Design review of a minibinder against aspartate kinase

The target is aspartate kinase from Alphaproteobacteria, possibly a single domain of it: MAGPVKDTQAMISGMAPVLDETIYHFCVAPEDLLPEALASFREEEGLSLILSDTVAEKNGLPRDLPMHRITLTVHSALDGVGLTAAVATVLAQAGIACNMVAGAHHDHAFVPAGDAQRAVALLKTLAAGD

The starting design is a minibinder of 77 residues: DDDDRRVTARVLSAEVELTADGNLLVIARVEYELEDADGYREGYGHLVLIADEDGTEVKDAFLLDRNNTVYPLPVIN

This is the structural model for those sequences.
Amino acid sequence: MAGPVKDTQAMISGMAPVLDETIYHFCVAPEDLLPEALASFREEEGLSLILSDTVAEKNGLPRDLPMHRITLTVHSALDGVGLTAAVATVLAQAGIACNMVAGAHHDHAFVPAGDAQRAVALLKTLAAGD
Amino acid sequence: DDDDRRVTARVLSAEVELTADGNLLVIARVEYELEDADGYREGYGHLVLIADEDGTEVKDAFLLDRNNTVYPLPVIN
């Protein structure tokens, strides 16, 4: 926990976004690729996997919307509000698609690779505050 | 650009770093005046610039106000 911080601005200011240089793709893919997937979830249409560019290329999967992952390293209170909304809002106002994935330890934002540096810049600015 | 948005800013402090793709990122605390189709606003906030490595070509510019509302700015090189 980032501690008992309840102030939305204090939680945001503790955020330290880190850009993952790996390119990822969101793919519908066979279950035998699960061991190579960063993340997976089942949808009505099939199995959705987040795969690295190398794995997607090797398996002939579509690579037309490459993504970068930005990890938010802050740990906010479980019942905290506003951090995810602030992140998504800032990126949306800049015209940047944002796909949030929650992990056990951190939230992750996946953005189009061509927008990744702009996204990180905006999130660093959001964290700087005032 | 036909974007109505105009900004004037006085830089109070700035941080500069190189991005992974070889550009300069400037995050500056500013006192600004902003005018666009929604009217006139002024205040304190952040100016975010992404420029090429030698700083001669601005690729992206944003103003964030105190509430973190993002105002994309027209880029003129």

The site centres on the target's last helix, from Gln117 to Ala128, and the short tail of Gly129 and Asp130 that follows. A second target helix adds Val90, Gln93 and Ala94. The binder meets this surface mainly with side chains from its beta strands, making nonpolar contacts around the target's Ala121, Leu122 and Thr125 and salt bridges to its Arg118 and Lys124. All structures and binding effects described here come from computation, not measurement. Each variant is compared with its parent, the best design up to that point.

E17Y, in the binder's first strand, is predicted to weaken binding greatly. In the parent, Glu17 forms a salt bridge with the target's Lys124. Tyrosine is bulkier and uncharged, so losing that pairing is a likely cause, although the new side chain cannot be placed reliably. The starting design remains the parent.

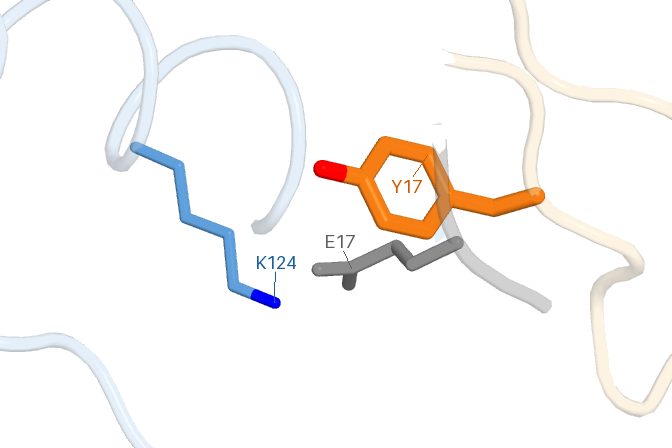
E17Y beside the target's Lys124, with the old side chain in gray, the new one in orange and target residues in blue. Throughout, dashed lines are the polar contacts of just the one model drawn; a bond that most other predictions lack is treated as absent in the text.

With I27D, in the second strand, computed binding goes down. The binder's Ile27 rests against Thr125 on the target helix, whereas the position of the aspartate is uncertain. A charged group is costly to shield from water and is probably a poor substitute for that nonpolar contact. Isoleucine stays.

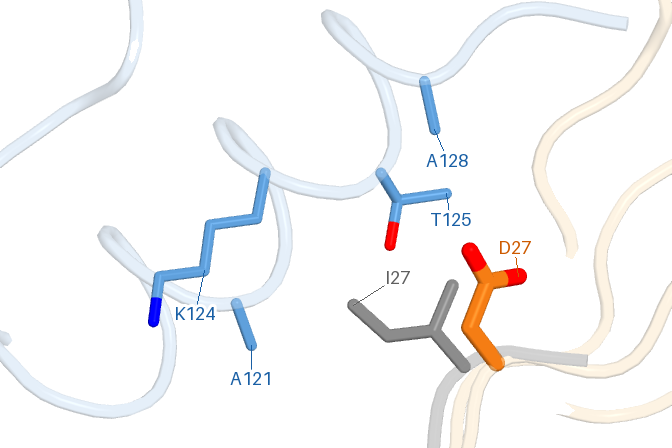
I27D with the target's Ala121, Lys124, Thr125 and Ala128.

D21E lengthens an acidic side chain in a binder loop, and predicted affinity increases. Both aspartate and glutamate touch the target's Gln117, but the neighbouring contacts change: the binder's Thr19 and Asn23 each gain a hydrogen bond to Gln117, and Asn23 also settles against it. The extra methylene may let the loop and its flanking strands fit more closely around the glutamine. This variant becomes the parent.

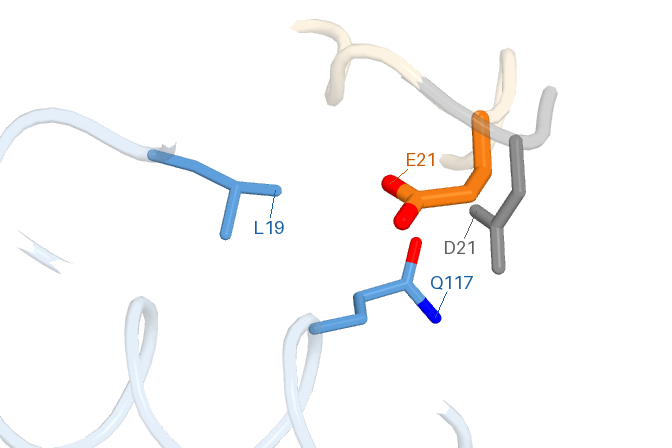
D21E with the target's Leu19 and Gln117.

The modelled interface deteriorates sharply with N68M, in the fifth strand. The binder's Asn68 lies against the target's Leu126, and methionine keeps that contact while also reaching the target's Ile12. Added nonpolar contact would ordinarily look helpful, so the contacts do not explain the result. The edit is dropped.

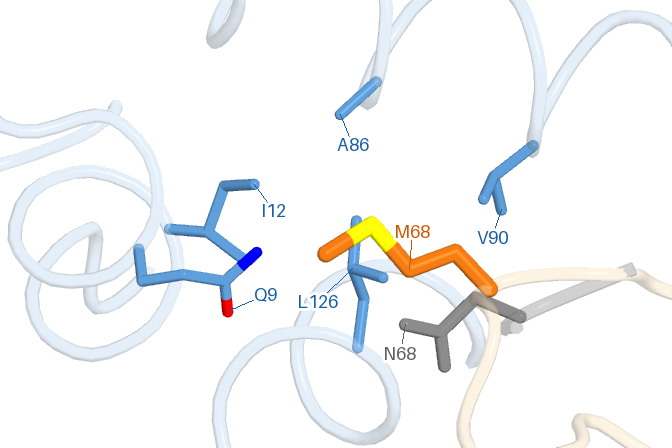
N68M among the target's Gln9, Ile12, Ala86, Val90 and Leu126.

N23L, in the second strand, brings a large decrease in predicted affinity. Leucine still touches the target's Gln117 but cannot make the hydrogen bond that asparagine does. The binder's Thr19 also loses its hydrogen bond to Gln117, and Ile50 loses contact with it. The binder's Glu21 gains such a bond, but now sits near the like charge of the target's own Glu21. Disruption of this polar cluster plausibly accounts for the loss, and the parent keeps Asn23.

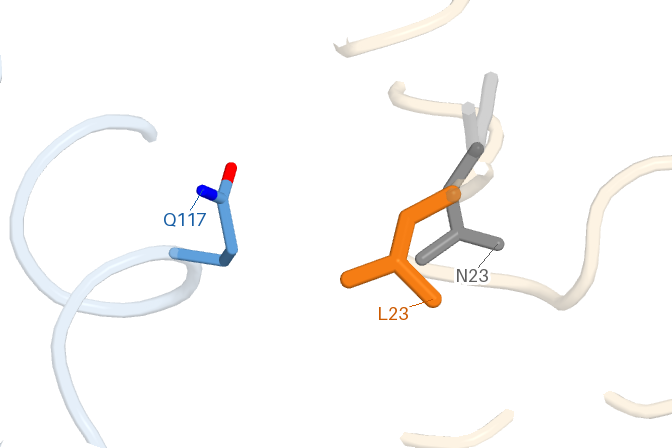
N23L next to the target's Gln117.

N68R sends computed binding far down. Like asparagine, arginine contacts the target's Leu126, and it adds a hydrogen bond to the target's Gln9. Elsewhere, the binder's Leu64 and Arg66 come against the target's Leu126 and Asp130, respectively. These apparent gains leave the decline unexplained, and the parent is unchanged.

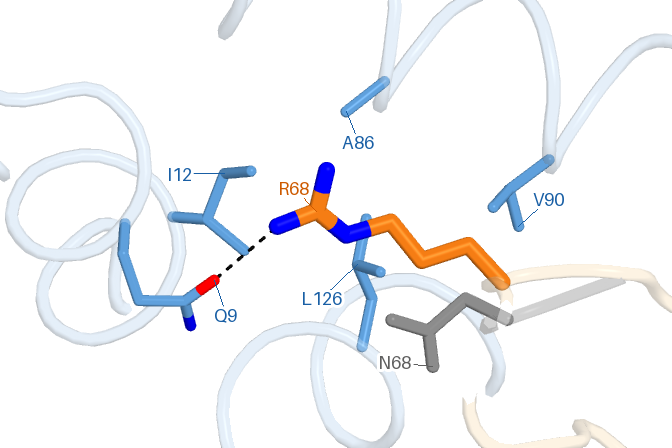
N68R with the target's Gln9, Ile12, Ala86, Val90 and Leu126.

D60Q, in the fourth strand, is predicted to weaken binding severely. The binder's Asp60 lies alongside the target's Arg118 and forms a salt bridge with it. The model gives no dependable placement for glutamine, but a neutral amide cannot supply the same charge attraction, which suggests that the salt bridge matters. Aspartate is retained.

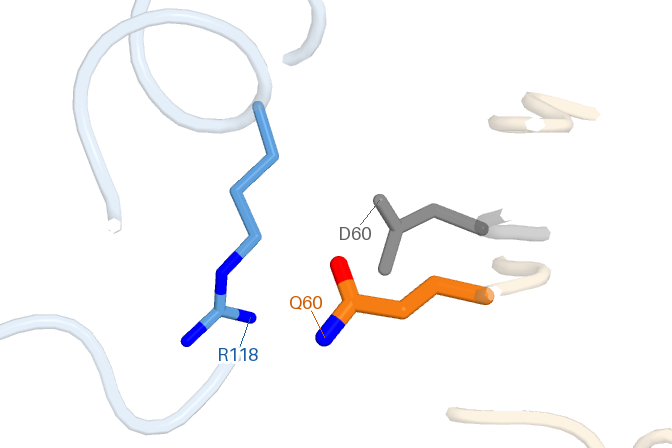
D60Q beside the target's Arg118.

With V48H, in the third strand, the modelled interface deteriorates greatly. The binder's Val48 offers a compact nonpolar surface to the target's Thr125. Histidine may be too large or too polar for that space, though its own contacts cannot be established with confidence. The parent keeps valine.

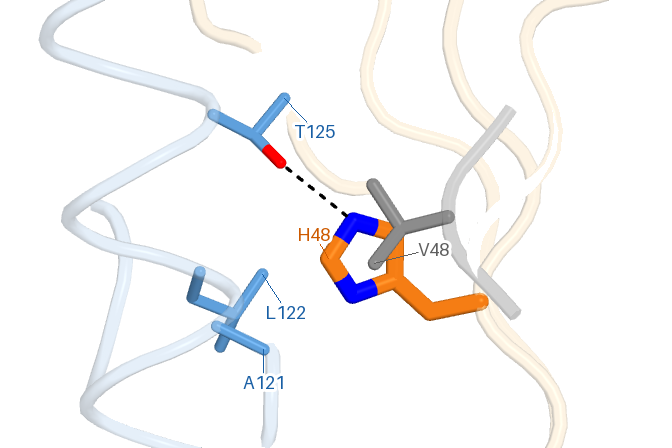
V48H with the target's Ala121, Leu122 and Thr125.

Predicted affinity decreases steeply with I27T. In the current parent, Ile27 touches both Lys124 and Thr125 of the target, while threonine only grazes Thr125. Threonine is branched like isoleucine but shorter and more polar, so it probably covers too little of the helix. A new contact between the binder's Val70 and the target's Ala94 does not make up the difference, and the edit is discarded.

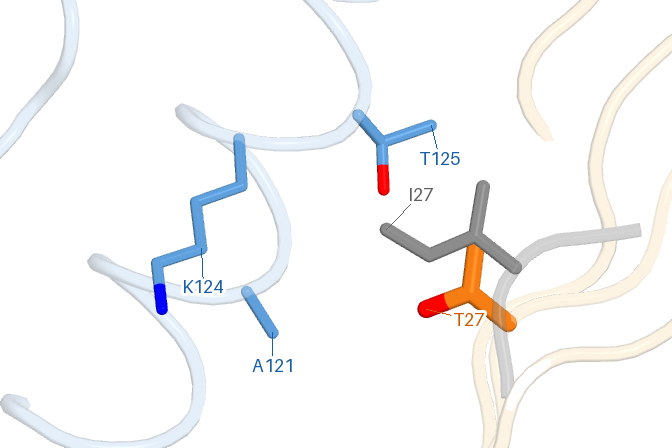
I27T with the target's Ala121, Lys124 and Thr125.

I27Y puts an aromatic ring at the same position, and computed binding goes down sharply. Tyrosine meets the target's Ala121 and Lys124 but gives up Thr125, and the binder's Ile50 loses contact with the target's Gln117. Taken with the aspartate and threonine variants, this suggests that the position needs both the shape and the nonpolar character of isoleucine, which stays.

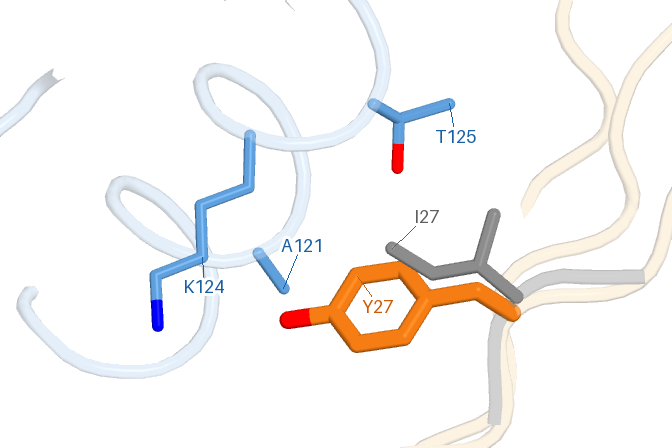
I27Y with the target's Ala121, Lys124 and Thr125.

N68K is predicted to weaken binding by a wide margin. Lysine preserves asparagine's contact with the target's Leu126 and extends to its Ile12, while the binder's Leu64 also reaches Leu126. Again the contacts offer no clear cause. Methionine, arginine and lysine are all longer and more flexible than asparagine, which is a more plausible shared drawback than charge. The edit is not kept.

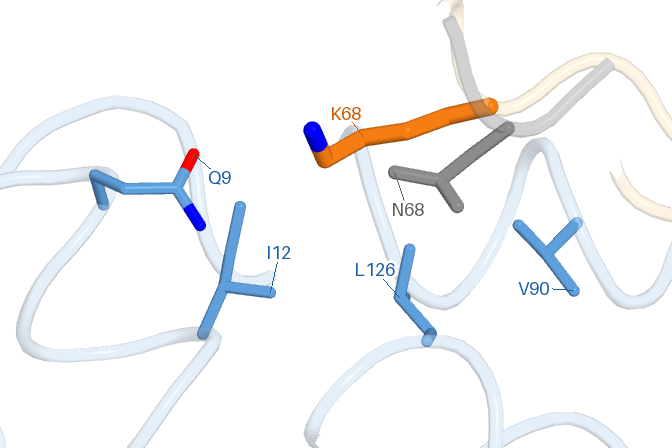
N68K among the target's Gln9, Ile12, Val90 and Leu126.

With H46K, in the third strand, the modelled interface improves. The binder's His46 touches the target's Thr125 and Asp130 and hydrogen bonds to the backbone of Gly129. Lysine instead runs along Thr125 and Gly129 and bonds to the backbone of both. The end of a helix exposes carbonyl oxygens, which probably suit a flexible, positively charged donor. The binder's Arg29 also gains a hydrogen bond to the Gly129 backbone, while its Thr19 loses some contact with the target's Gln117. H46K joins D21E in the parent.

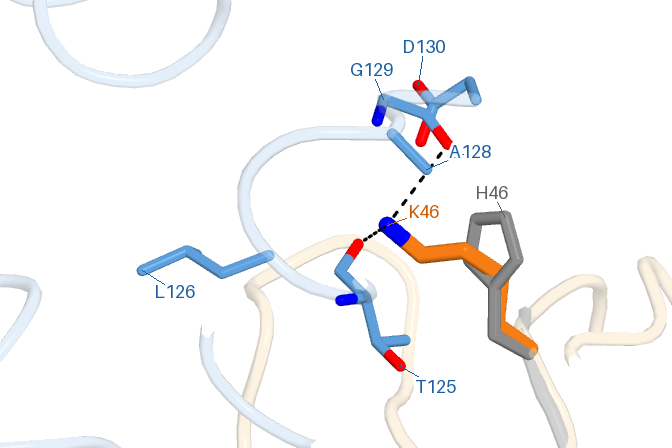
H46K with the target's Thr125, Leu126, Ala128, Gly129 and Asp130.

A20Q leaves predicted affinity essentially unchanged. Ala20, in a binder loop, has no consistent contact with the target, whereas glutamine reaches the target's Leu19 and hydrogen bonds to its backbone. The cost of ordering a flexible side chain and displacing water may cancel that gain. The edit is not carried forward.

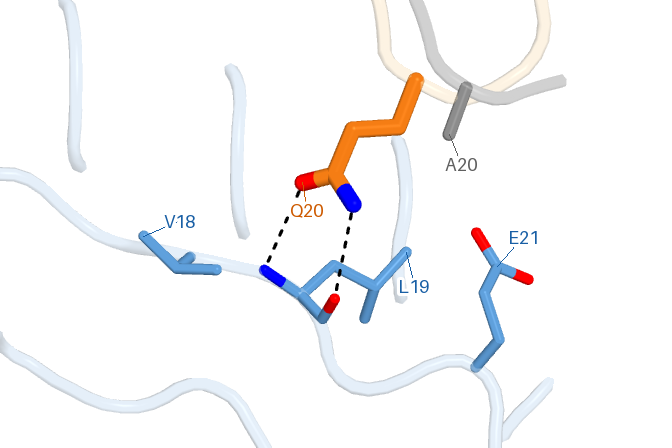
A20Q near the target's Val18, Leu19 and Glu21.

N68R, now made on the parent carrying D21E+H46K, decreases predicted affinity. Arginine again keeps the contact with the target's Leu126 and bonds to its Gln9, and the binder's Leu64 again reaches Leu126. The binder's Lys46 trades its bond to the target's Gly129 backbone for one to Ala128, while the binder's Arg29 and Thr19 lose hydrogen bonds to the Ala128 backbone and Gln117, respectively. Those losses may contribute here, but they do not account for the earlier variants at this position. Asparagine remains.

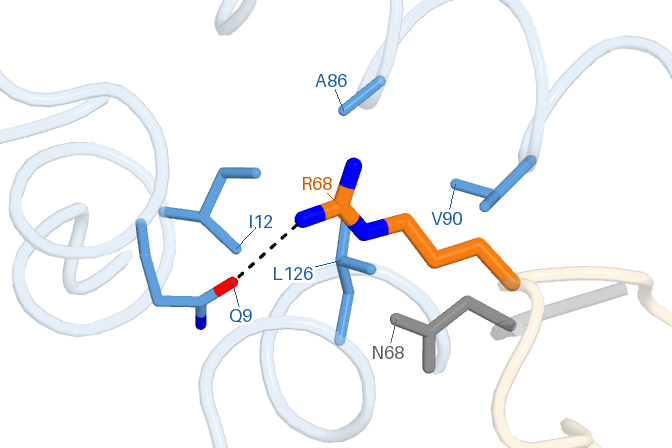
N68R shown with the target's Gln9, Ile12, Ala86, Val90 and Leu126.

Computed binding goes down with F62L, in the fourth strand. The binder's Phe62 spans both target helices, touching Ala94 on one and Arg118 and Leu122 on the other. Leucine reaches only Leu122. Being nonpolar is apparently not enough without the breadth of the ring, and the parent keeps phenylalanine.

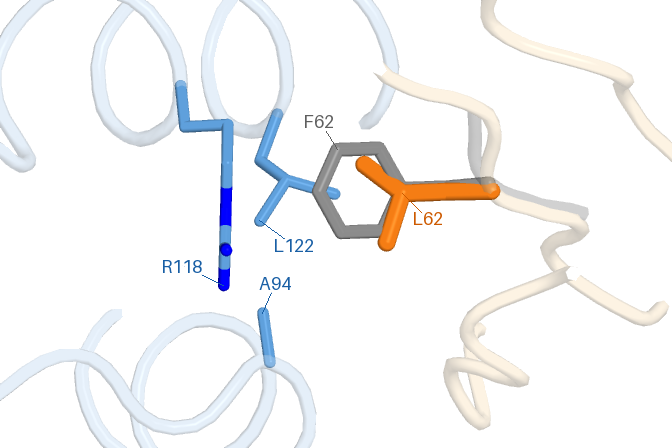
F62L with the target's Ala94, Arg118 and Leu122.

K46S makes the modelled interface deteriorate severely. Serine makes only glancing contact with the target's Thr125 and lacks lysine's hydrogen bonds to the backbone of Thr125 and Gly129. The binder's Arg29 also loses its bond to Gly129, and its Glu17 and Ile27 no longer press against the target's Lys124. Since histidine and lysine both reach the target backbone, serine is probably too short to hold this end of the helix. Lysine stays.

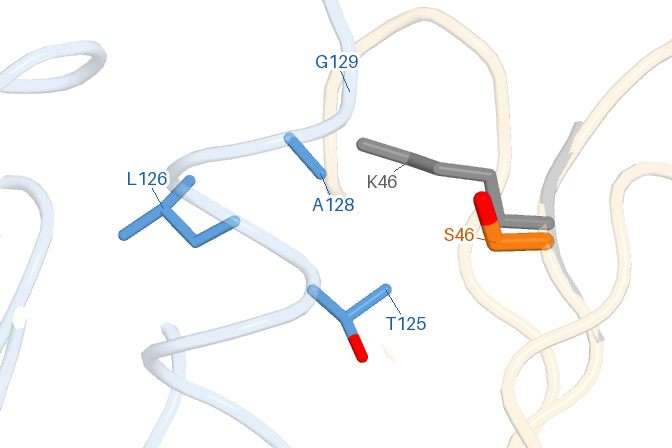
K46S with the target's Thr125, Leu126, Ala128 and Gly129.

L64M, in the fourth strand, is predicted to strengthen binding. The parent's Leu64 touches only Thr125 of the target, while methionine also reaches Val90 and Leu126. Its longer, unbranched side chain seems to fit the nonpolar surface between the two helices. The binder's Thr19 regains close contact with the target's Gln117, and its Val70 no longer leans on the target's Gln93, although their backbone hydrogen bond remains. The edit is kept.

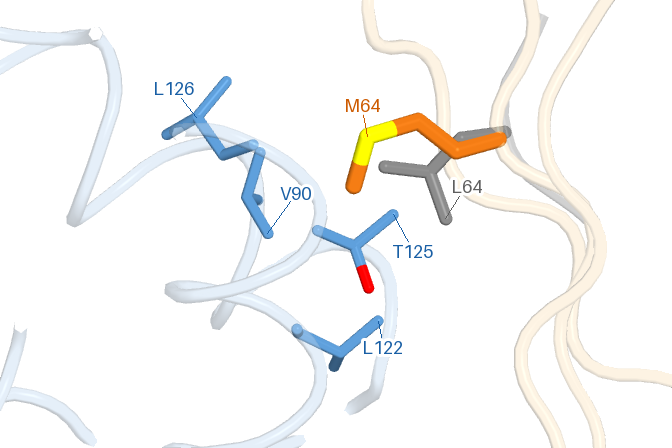
L64M with the target's Val90, Leu122, Thr125 and Leu126.

The best design overall is D21E+H46K+L64M, with a confidently modelled interface and a large increase in predicted affinity over the start. Its sequence is: DDDDRRVTARVLSAEVELTAEGNLLVIARVEYELEDADGYREGYGKLVLIADEDGTEVKDAFLMDRNNTVYPLPVIN

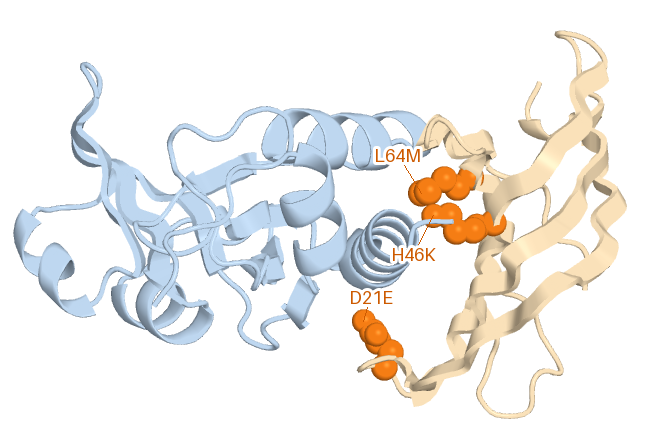
The whole final complex, with the target in pale blue, the binder in pale orange and the side chains changed by D21E+H46K+L64M as orange spheres.

The predictions favor a binder that lays a closely fitted nonpolar face along the target's last helix. The binder's Ile27 and Val48 cover the target's Thr125 with branched aliphatic side chains, while a broad aromatic ring at binder position 62 and a flexible methionine at 64 bridge the two helices. The binder's Leu25, Ile50 and Val70 extend this face, and its Arg66 pairs with the target's Asp130, but no variant tests those positions.

Around that face, the predictions favor specific polar partners. Acidic side chains at binder positions 17 and 60 match the target's Lys124 and Arg118. Glutamate at binder position 21 goes with hydrogen bonds from Thr19 and Asn23 to the target's Gln117. A long, positively charged donor at binder position 46, accompanied by Arg29, engages the target backbone where the helix ends.

The edits to avoid, by the same predictions, are those that neutralize either of the acids at 17 and 60, put polar or bulky groups at 27 or 48, remove the hydrogen-bonding amide at 23, or shrink the side chains at 46 or 62. Binder position 68 is best left as asparagine among the residues tried, since each longer replacement adds contacts yet lowers computed binding.